Mutations in a minibinder against a DUF4358 domain-containing protein

The target is a DUF4358 domain-containing protein from Erysipelotrichaceae.

Target sequence: MKGNFTRFRNLKTGRQEKNKSRNKTKPGTILWMNGLKVGTAIFFLALWIIPWIRQPIVSSSEFSLVEQAVLAVNDPAFYPAMNDQMVRKYLNIGPQEGVQIGFYRQSDAFSAREIVIAKFDTEQQAEMITERIETRKQAQIDIYSGYAPEQQAMMENALLDVQGNYLLFYTGDAAAQSDQAFLDALRGNH

Starting binder sequence: SAELYDDYMSKGGFLDQKYEVLESFLKRTSRSKREKRAEIKRKMAEVEEKEAELDEEFLAALQ

This is the structural model for those sequences.
């Protein structure tokens, strides 16, 4: 039993760091280690940023700038990005040349907060996207009806704005601000 | 065909979403509201039946 209590007491002394830290007689070593800490922090920040840069097609595209403008006036916790499988599942829109879609909502099926931003090349594509969005909107209204009056009202008050080759669908608390950000981003291209 | 697959995925996606919302609604409905809970459960069972019918129709159409 005696050794166990001494072991508890000396857990950190076994390493002893005080002796190692006594290298304080070498100020240059401490300064060098602080430089390594700063360099390490910059390295980790770069690693965090590199994946965003490694998605270069999106980060430099006109569509990506429109998406970022709308998302900037909204809480990202309410509008996380959905992948292409969810776009196909929820919107009934598969991959298609000349069509780009950003879909944003929580995975919580009860949430009525949604953002769809689309770019298209043709009037036929615009009509298809609009039809699919209106079909989903009505389906969600029907599902919420009788059970979730706040979610029903939010979907009923949805904003749909089609401007040039772009479309915004928005449900939530910042429709006017989101539409203004959308329009400002599109006008910034002239 | 791609049209057949897109139709299947669309209908399946809608039914999945409907089931998830009803399930969430059932969890939020008081246990003392027996008639309302029974109605929700009946609607959930209808969705399950439609999902099974959709799967059978899709598999049959692939032949």

All structures and binding outcomes described here are computed predictions, and none comes from an assay.

On this prediction, R28G would make binding weaker. In the first helix of the binder, R28 rests against the target loop residue F110, and with glycine the complex cannot be modelled reliably. Glycine offers the ring no side chain and tends to destabilize helices, so either effect could be responsible. The starting design remains the parent sequence, the best so far.

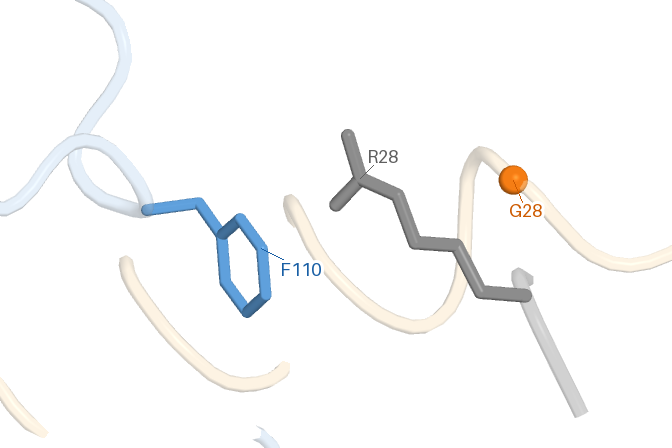
R28G beside target F110, with the old side chain in gray, the new residue in orange and the target in blue. Here and below, any dashes link polar atoms that lie close in one sampled model; only those that persist from model to model count as bonds in the text.

Predicted affinity for F14I+V21S is severely compromised. In the parent sequence, binder F14 lies against target A139 and I143, and V21 sits among target A109, I143 and Y144. The variant has no dependable binding mode. Both mutations shrink side chains covering this nonpolar patch, a plausible cause, although their effects cannot be separated.

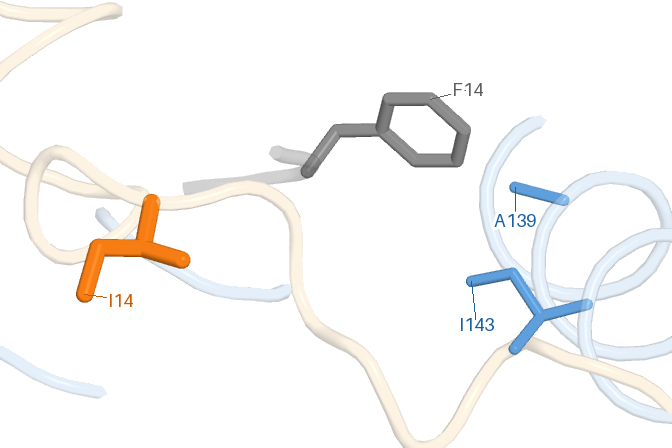
F14I near target A139 and I143, with the variant laid onto the earlier pose.

Versus the parent sequence, Q17E+K43S is predicted to bind better, and both mutations are carried forward. E17 keeps the glutamine's contact with target Y90 and adds a salt bridge to target R136. In the second helix, S43 hydrogen-bonds to target Y147 as the lysine did, while the binder shifts and its K36 leaves that ring. The new charge pair is the likelier source of the gain, but it is not tested alone here.

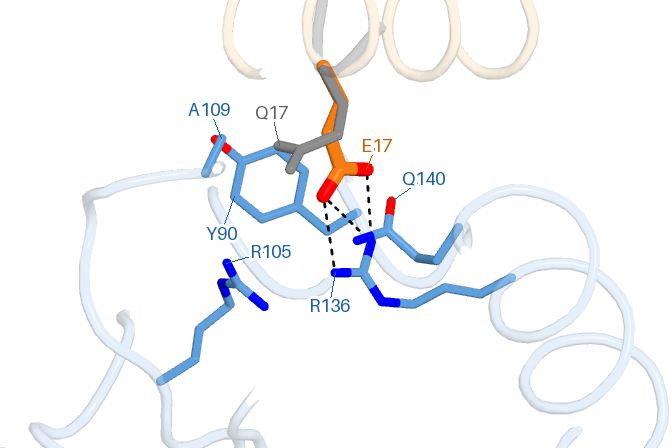
Q17E with target Y90, R136 and neighboring residues.

The E20V+F25Y variant's computed affinity for the target decreases. Valine trades the hydrogen bond between E20 and target Y90 for contact with target A109. Y25 still meets target Y147 but loses the phenylalanine's contact with F110, and in the shifted pose binder R28 no longer pairs with target D108. The added nonpolar contact apparently does not repay these losses.

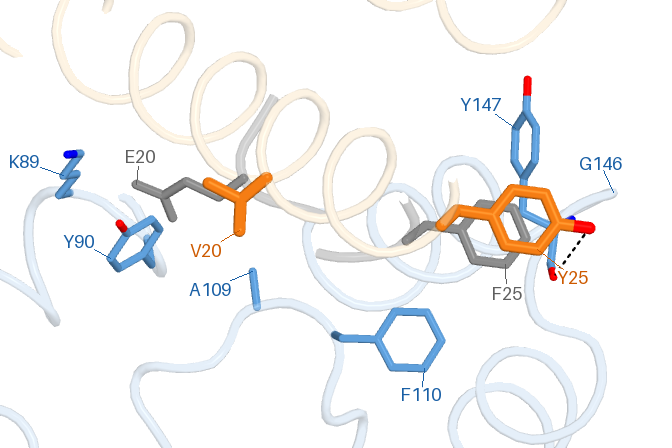
E20V+F25Y with target Y90, A109, F110 and Y147.

D6Q+S24W is predicted to leave the binder about as potent as the parent sequence, and is not retained. Q6 replaces a salt bridge to target R88 with hydrogen bonds to the R88 backbone and to N92. W24 stays against target F110 but lacks the serine's hydrogen bond to D108. As the binder moves, its E17 and E20 reach target A109 while its R28 leaves D108 and F110, so gains and losses may cancel.

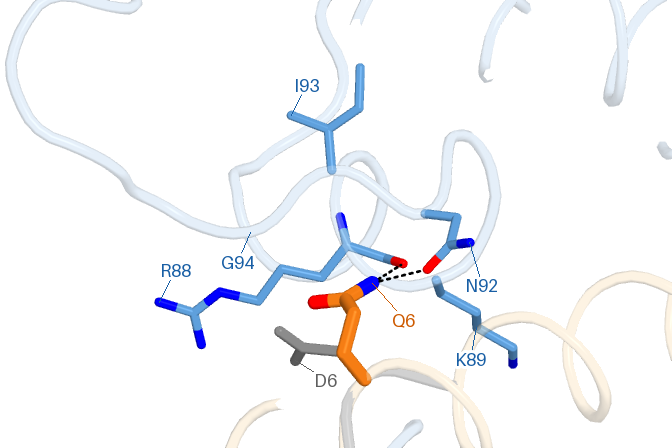
D6Q near target R88 and N92, with the old binder laid onto the new pose.

In the model, V21H+L22F would make binding much weaker. Binder V21 normally nestles against target A109, I143 and Y144, with L22 against Y147, and no credible complex emerges once both are replaced. A polar imidazole may suit the nonpolar patch poorly, and phenylalanine may crowd the tyrosine.

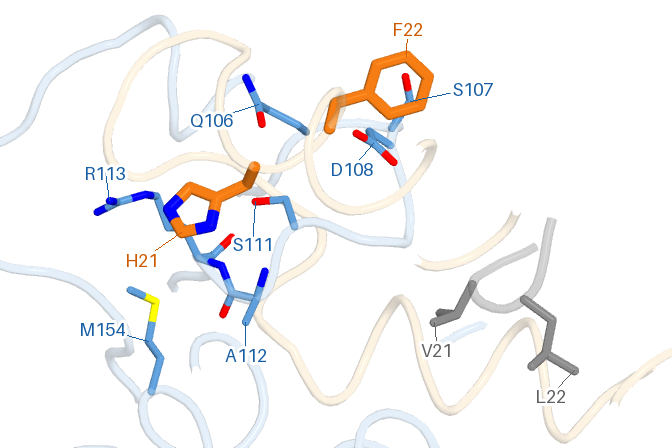
V21H+L22F laid onto the earlier pose, with target residues including Q106, D108 and R113.

Expected affinity for K18A+E20I is greatly compromised, and the binder's placement becomes uncertain. Alanine is probably too short to replace the stretch of K18 that lies along target I143, and isoleucine cannot supply the hydrogen bond from E20 to target Y90. Either loss could matter.

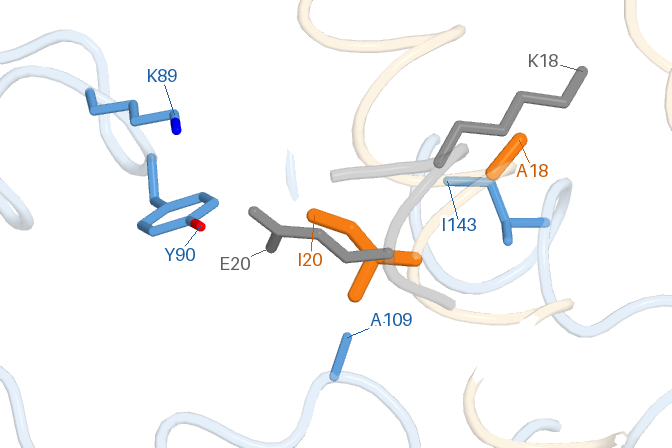
K18A+E20I with target K89, Y90, A109 and I143.

Compared with the parent sequence, F14Y is predicted to bind better and is carried forward. Tyrosine keeps an aromatic ring against target A139 and I143, and its hydroxyl makes no identified new bond. Elsewhere, binder F25 loses target F110 and binder R28 loses its salt bridge to target D108, so the contacts do not explain the improvement.

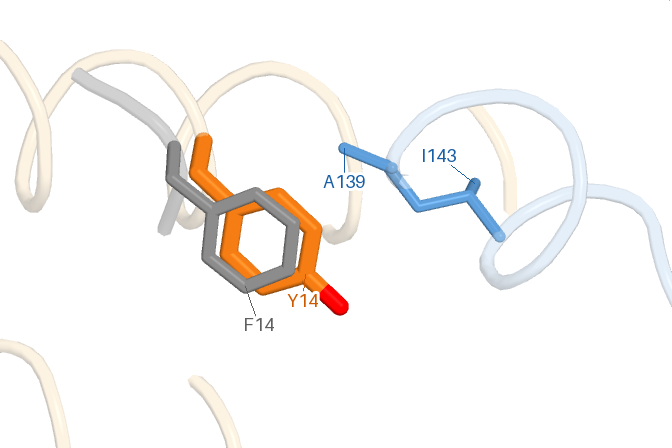
F14Y with target A139 and I143.

The A2G+R28E variant's modelled affinity decreases. Position 2 has no lasting target contact with either residue, while E28 only grazes the target F110 ring that arginine lay against. The binder shifts, bringing its M9, E17 and F25 against target K89, A109 and A148, respectively. As with R28G, removing the arginine may be the cost, and a carboxylate could also be unwelcome near target D108.

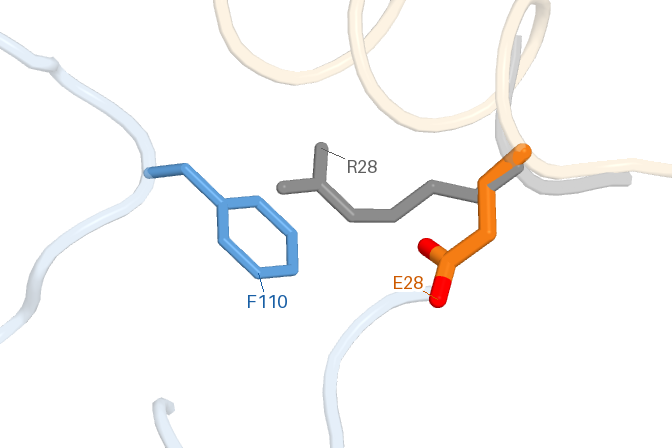
R28E beside target F110, with the old binder laid onto the new pose.

E39Q+S43D is expected to leave the binder roughly as potent as the parent sequence, which stays unchanged. Position 39 only brushes target Y147 before and after, and D43 keeps the serine's hydrogen bond to that tyrosine while also lying against it. A shift restores the contacts of binder F25 with target F110 and binder R28 with target D108, without evident benefit.

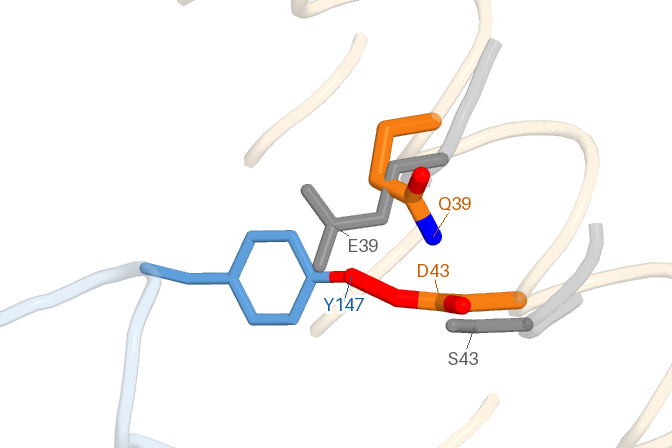
E39Q+S43D with target Y147.

By this calculation, A2R+L22N would make binding much weaker, with no reliable placement on the target. Binder A2 has no persistent target contact, whereas L22 lies against target Y147. Replacing that leucine with a polar residue less suited to helices is the more natural suspect, although A2R cannot be excluded.

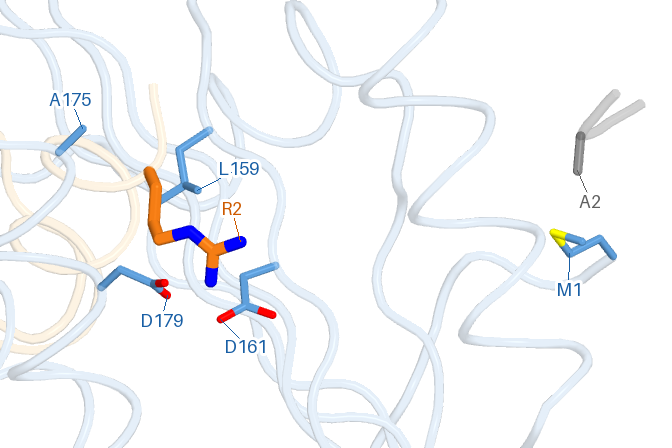
A2R laid onto the earlier pose, with target residues including L159, D161 and D179.

Predicted affinity for V21E is severely compromised. In the parent sequence, the valine is surrounded by target A109, F110, I143 and Y144, and glutamate yields no convincing complex. Burying a charge among these side chains is probably costly. This single mutation suggests that the polar serine and histidine at position 21 also contributed to the earlier declines.

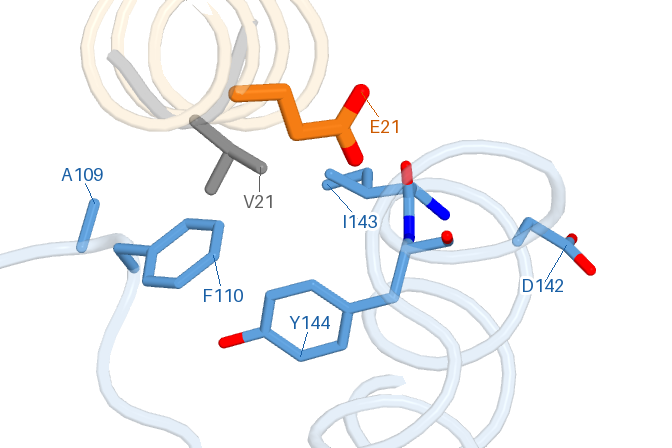
V21E among target A109, F110, I143 and Y144, with the variant laid onto the earlier pose.

Versus the parent sequence, E17K is computed to bind worse. Lysine still lies against target Y90 and finds the backbone of target K89, but the salt bridge to R136 disappears. In the shifted pose, binder S24, F25 and R28 gain contacts with target D108 or F110, while binder D16 loses target K89 and V21 loses F110. The result supports a preference for negative charge opposite R136.

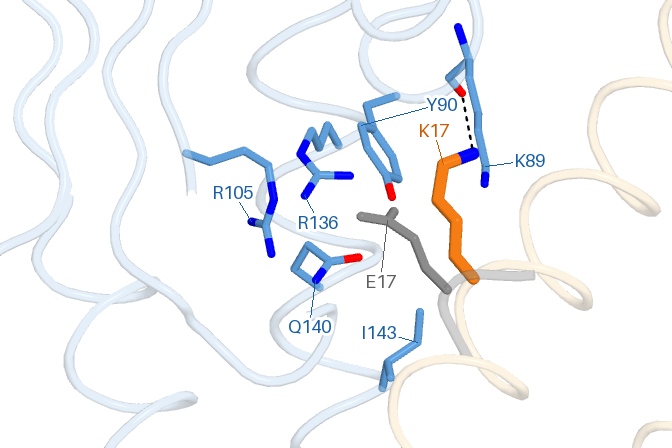
E17K with target K89, Y90 and R136.

The D6Y+E17L variant's predicted affinity decreases sharply, and its binding mode is unresolved. Binder D6 only skims target N92 in the parent sequence, while E17 engages target Y90 and R136. Leucine cannot form the salt bridge, but since lysine was less damaging, the bulky Y6 or a nonpolar group beside R136 may add to the loss.

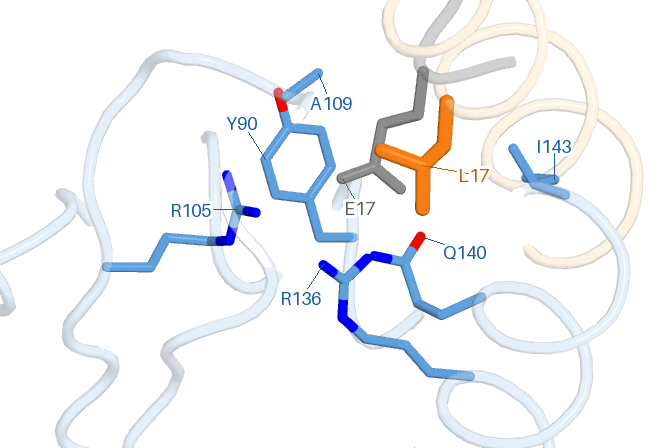
E17L with target Y90, R136 and neighboring residues.

V21M+D55E is predicted to render the binder far more potent than the parent sequence, and both mutations are carried forward. Methionine keeps the valine's contacts with target A109, I143 and Y144, gives up F110 and reaches Q140. The binder shifts so that its S10 hydrogen-bonds to target N92, E20 pairs with target K89 and F25 regains F110, while its L22 and S43 release target Y147. Position 55 has no sustained target contact, so a better fit of the long, flexible methionine is the likely explanation, though it is not isolated.

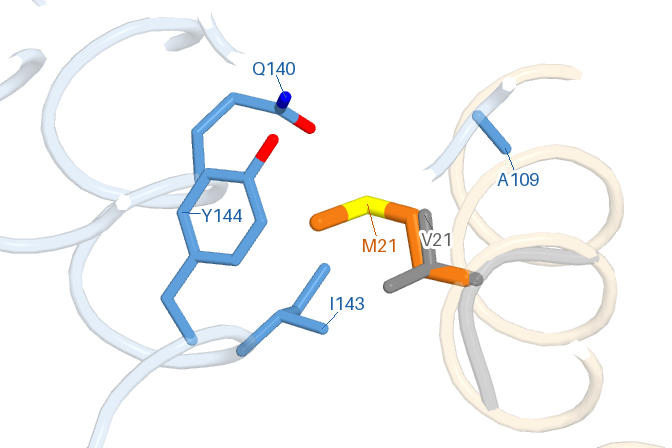
V21M among target A109, Q140, I143 and Y144, with the old binder laid onto the new pose.

On this prediction, S24T would make binding weaker. Threonine keeps the serine's contact with target F110 and adds A109, so the contacts alone do not account for the decline. Its branching next to the backbone may be awkward in this helix, since the much larger tryptophan was tolerated alongside D6Q.

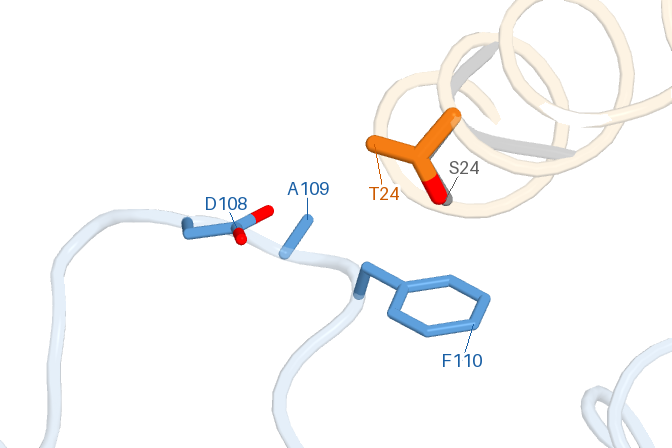
S24T with target D108, A109 and F110.

Modelled affinity for E17R+E55D is heavily compromised, and no trustworthy complex is obtained. Arginine puts a positive charge where binder E17 paired with target R136 and lay against Y90. Because E55D merely restores the original residue away from the interface, charge repulsion is the more probable cause.

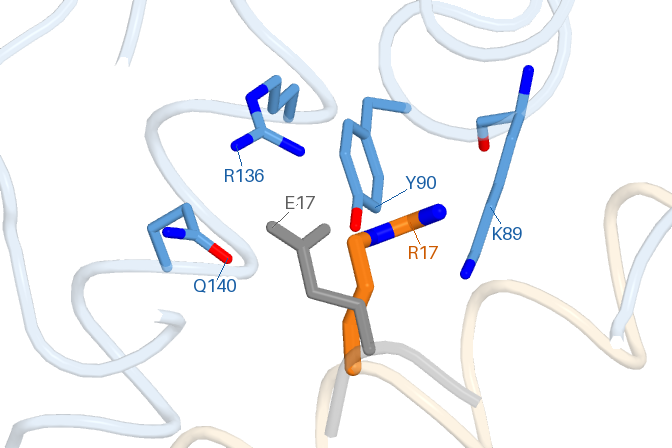
E17R near target Y90 and R136, with the variant laid onto the earlier pose.

Against the parent sequence, E20R is predicted to bind about equally well and is not retained. Arginine gives up the salt bridge to target K89 but hydrogen-bonds to target Y90 and the S107 backbone and lies against A109. Binder D16 also bonds to Y90 as the pose shifts. These replacements seem to offset the lost charge pair.

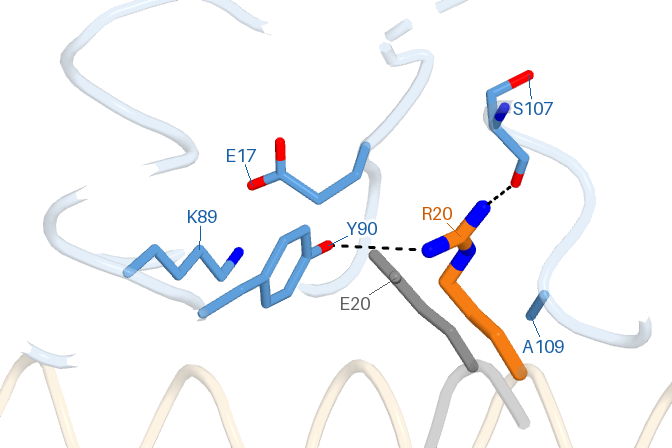
E20R with target K89, Y90, S107 and A109.

The best design overall carries F14Y+Q17E+V21M+K43S+D55E. It is predicted to bind far better than the starting design, with a confidently modelled interface.

Final binder sequence: SAELYDDYMSKGGYLDEKYEMLESFLKRTSRSKREKRAEIKRSMAEVEEKEAELEEEFLAALQ

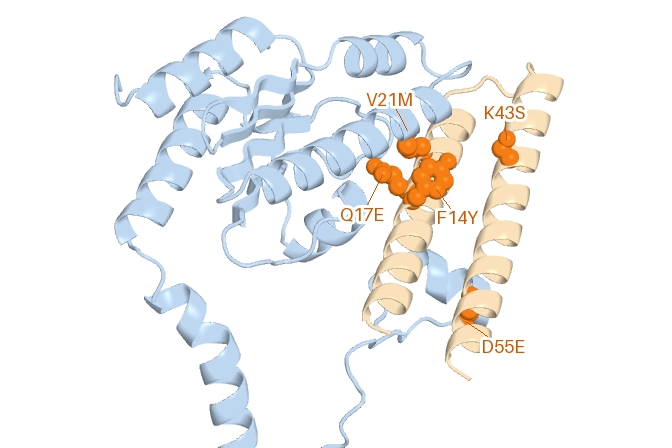
The final complex, with the target in pale blue, the binder in pale orange and the mutated side chains as orange spheres.

The predictions favor a first helix that covers the target's nonpolar surface at A109, F110, A139, I143, Y144 and Y147. Binder position 21 is central and appears to need a nonpolar side chain, with methionine in the best design. Around it, the models favor tyrosine at 14, phenylalanine at 25 and retention of K18 and L22, although the last three were changed only in paired mutations.

Among polar contacts, the predictions favor glutamate at binder position 17 opposite target R136, and arginine at 28 beside target D108 and F110. Position 20 accepts a long charged residue of either sign. Binder D6, S10 and D16 engage target R88, N92 and K89, respectively, and K36, E39 and I40 in the second helix surround target Y147. Positions 6, 39 and 43 appear to tolerate other polar residues. The predictions argue against polar or charged residues at 21, positive charge at 17 and threonine at 24 and, less directly, against valine or isoleucine at 20.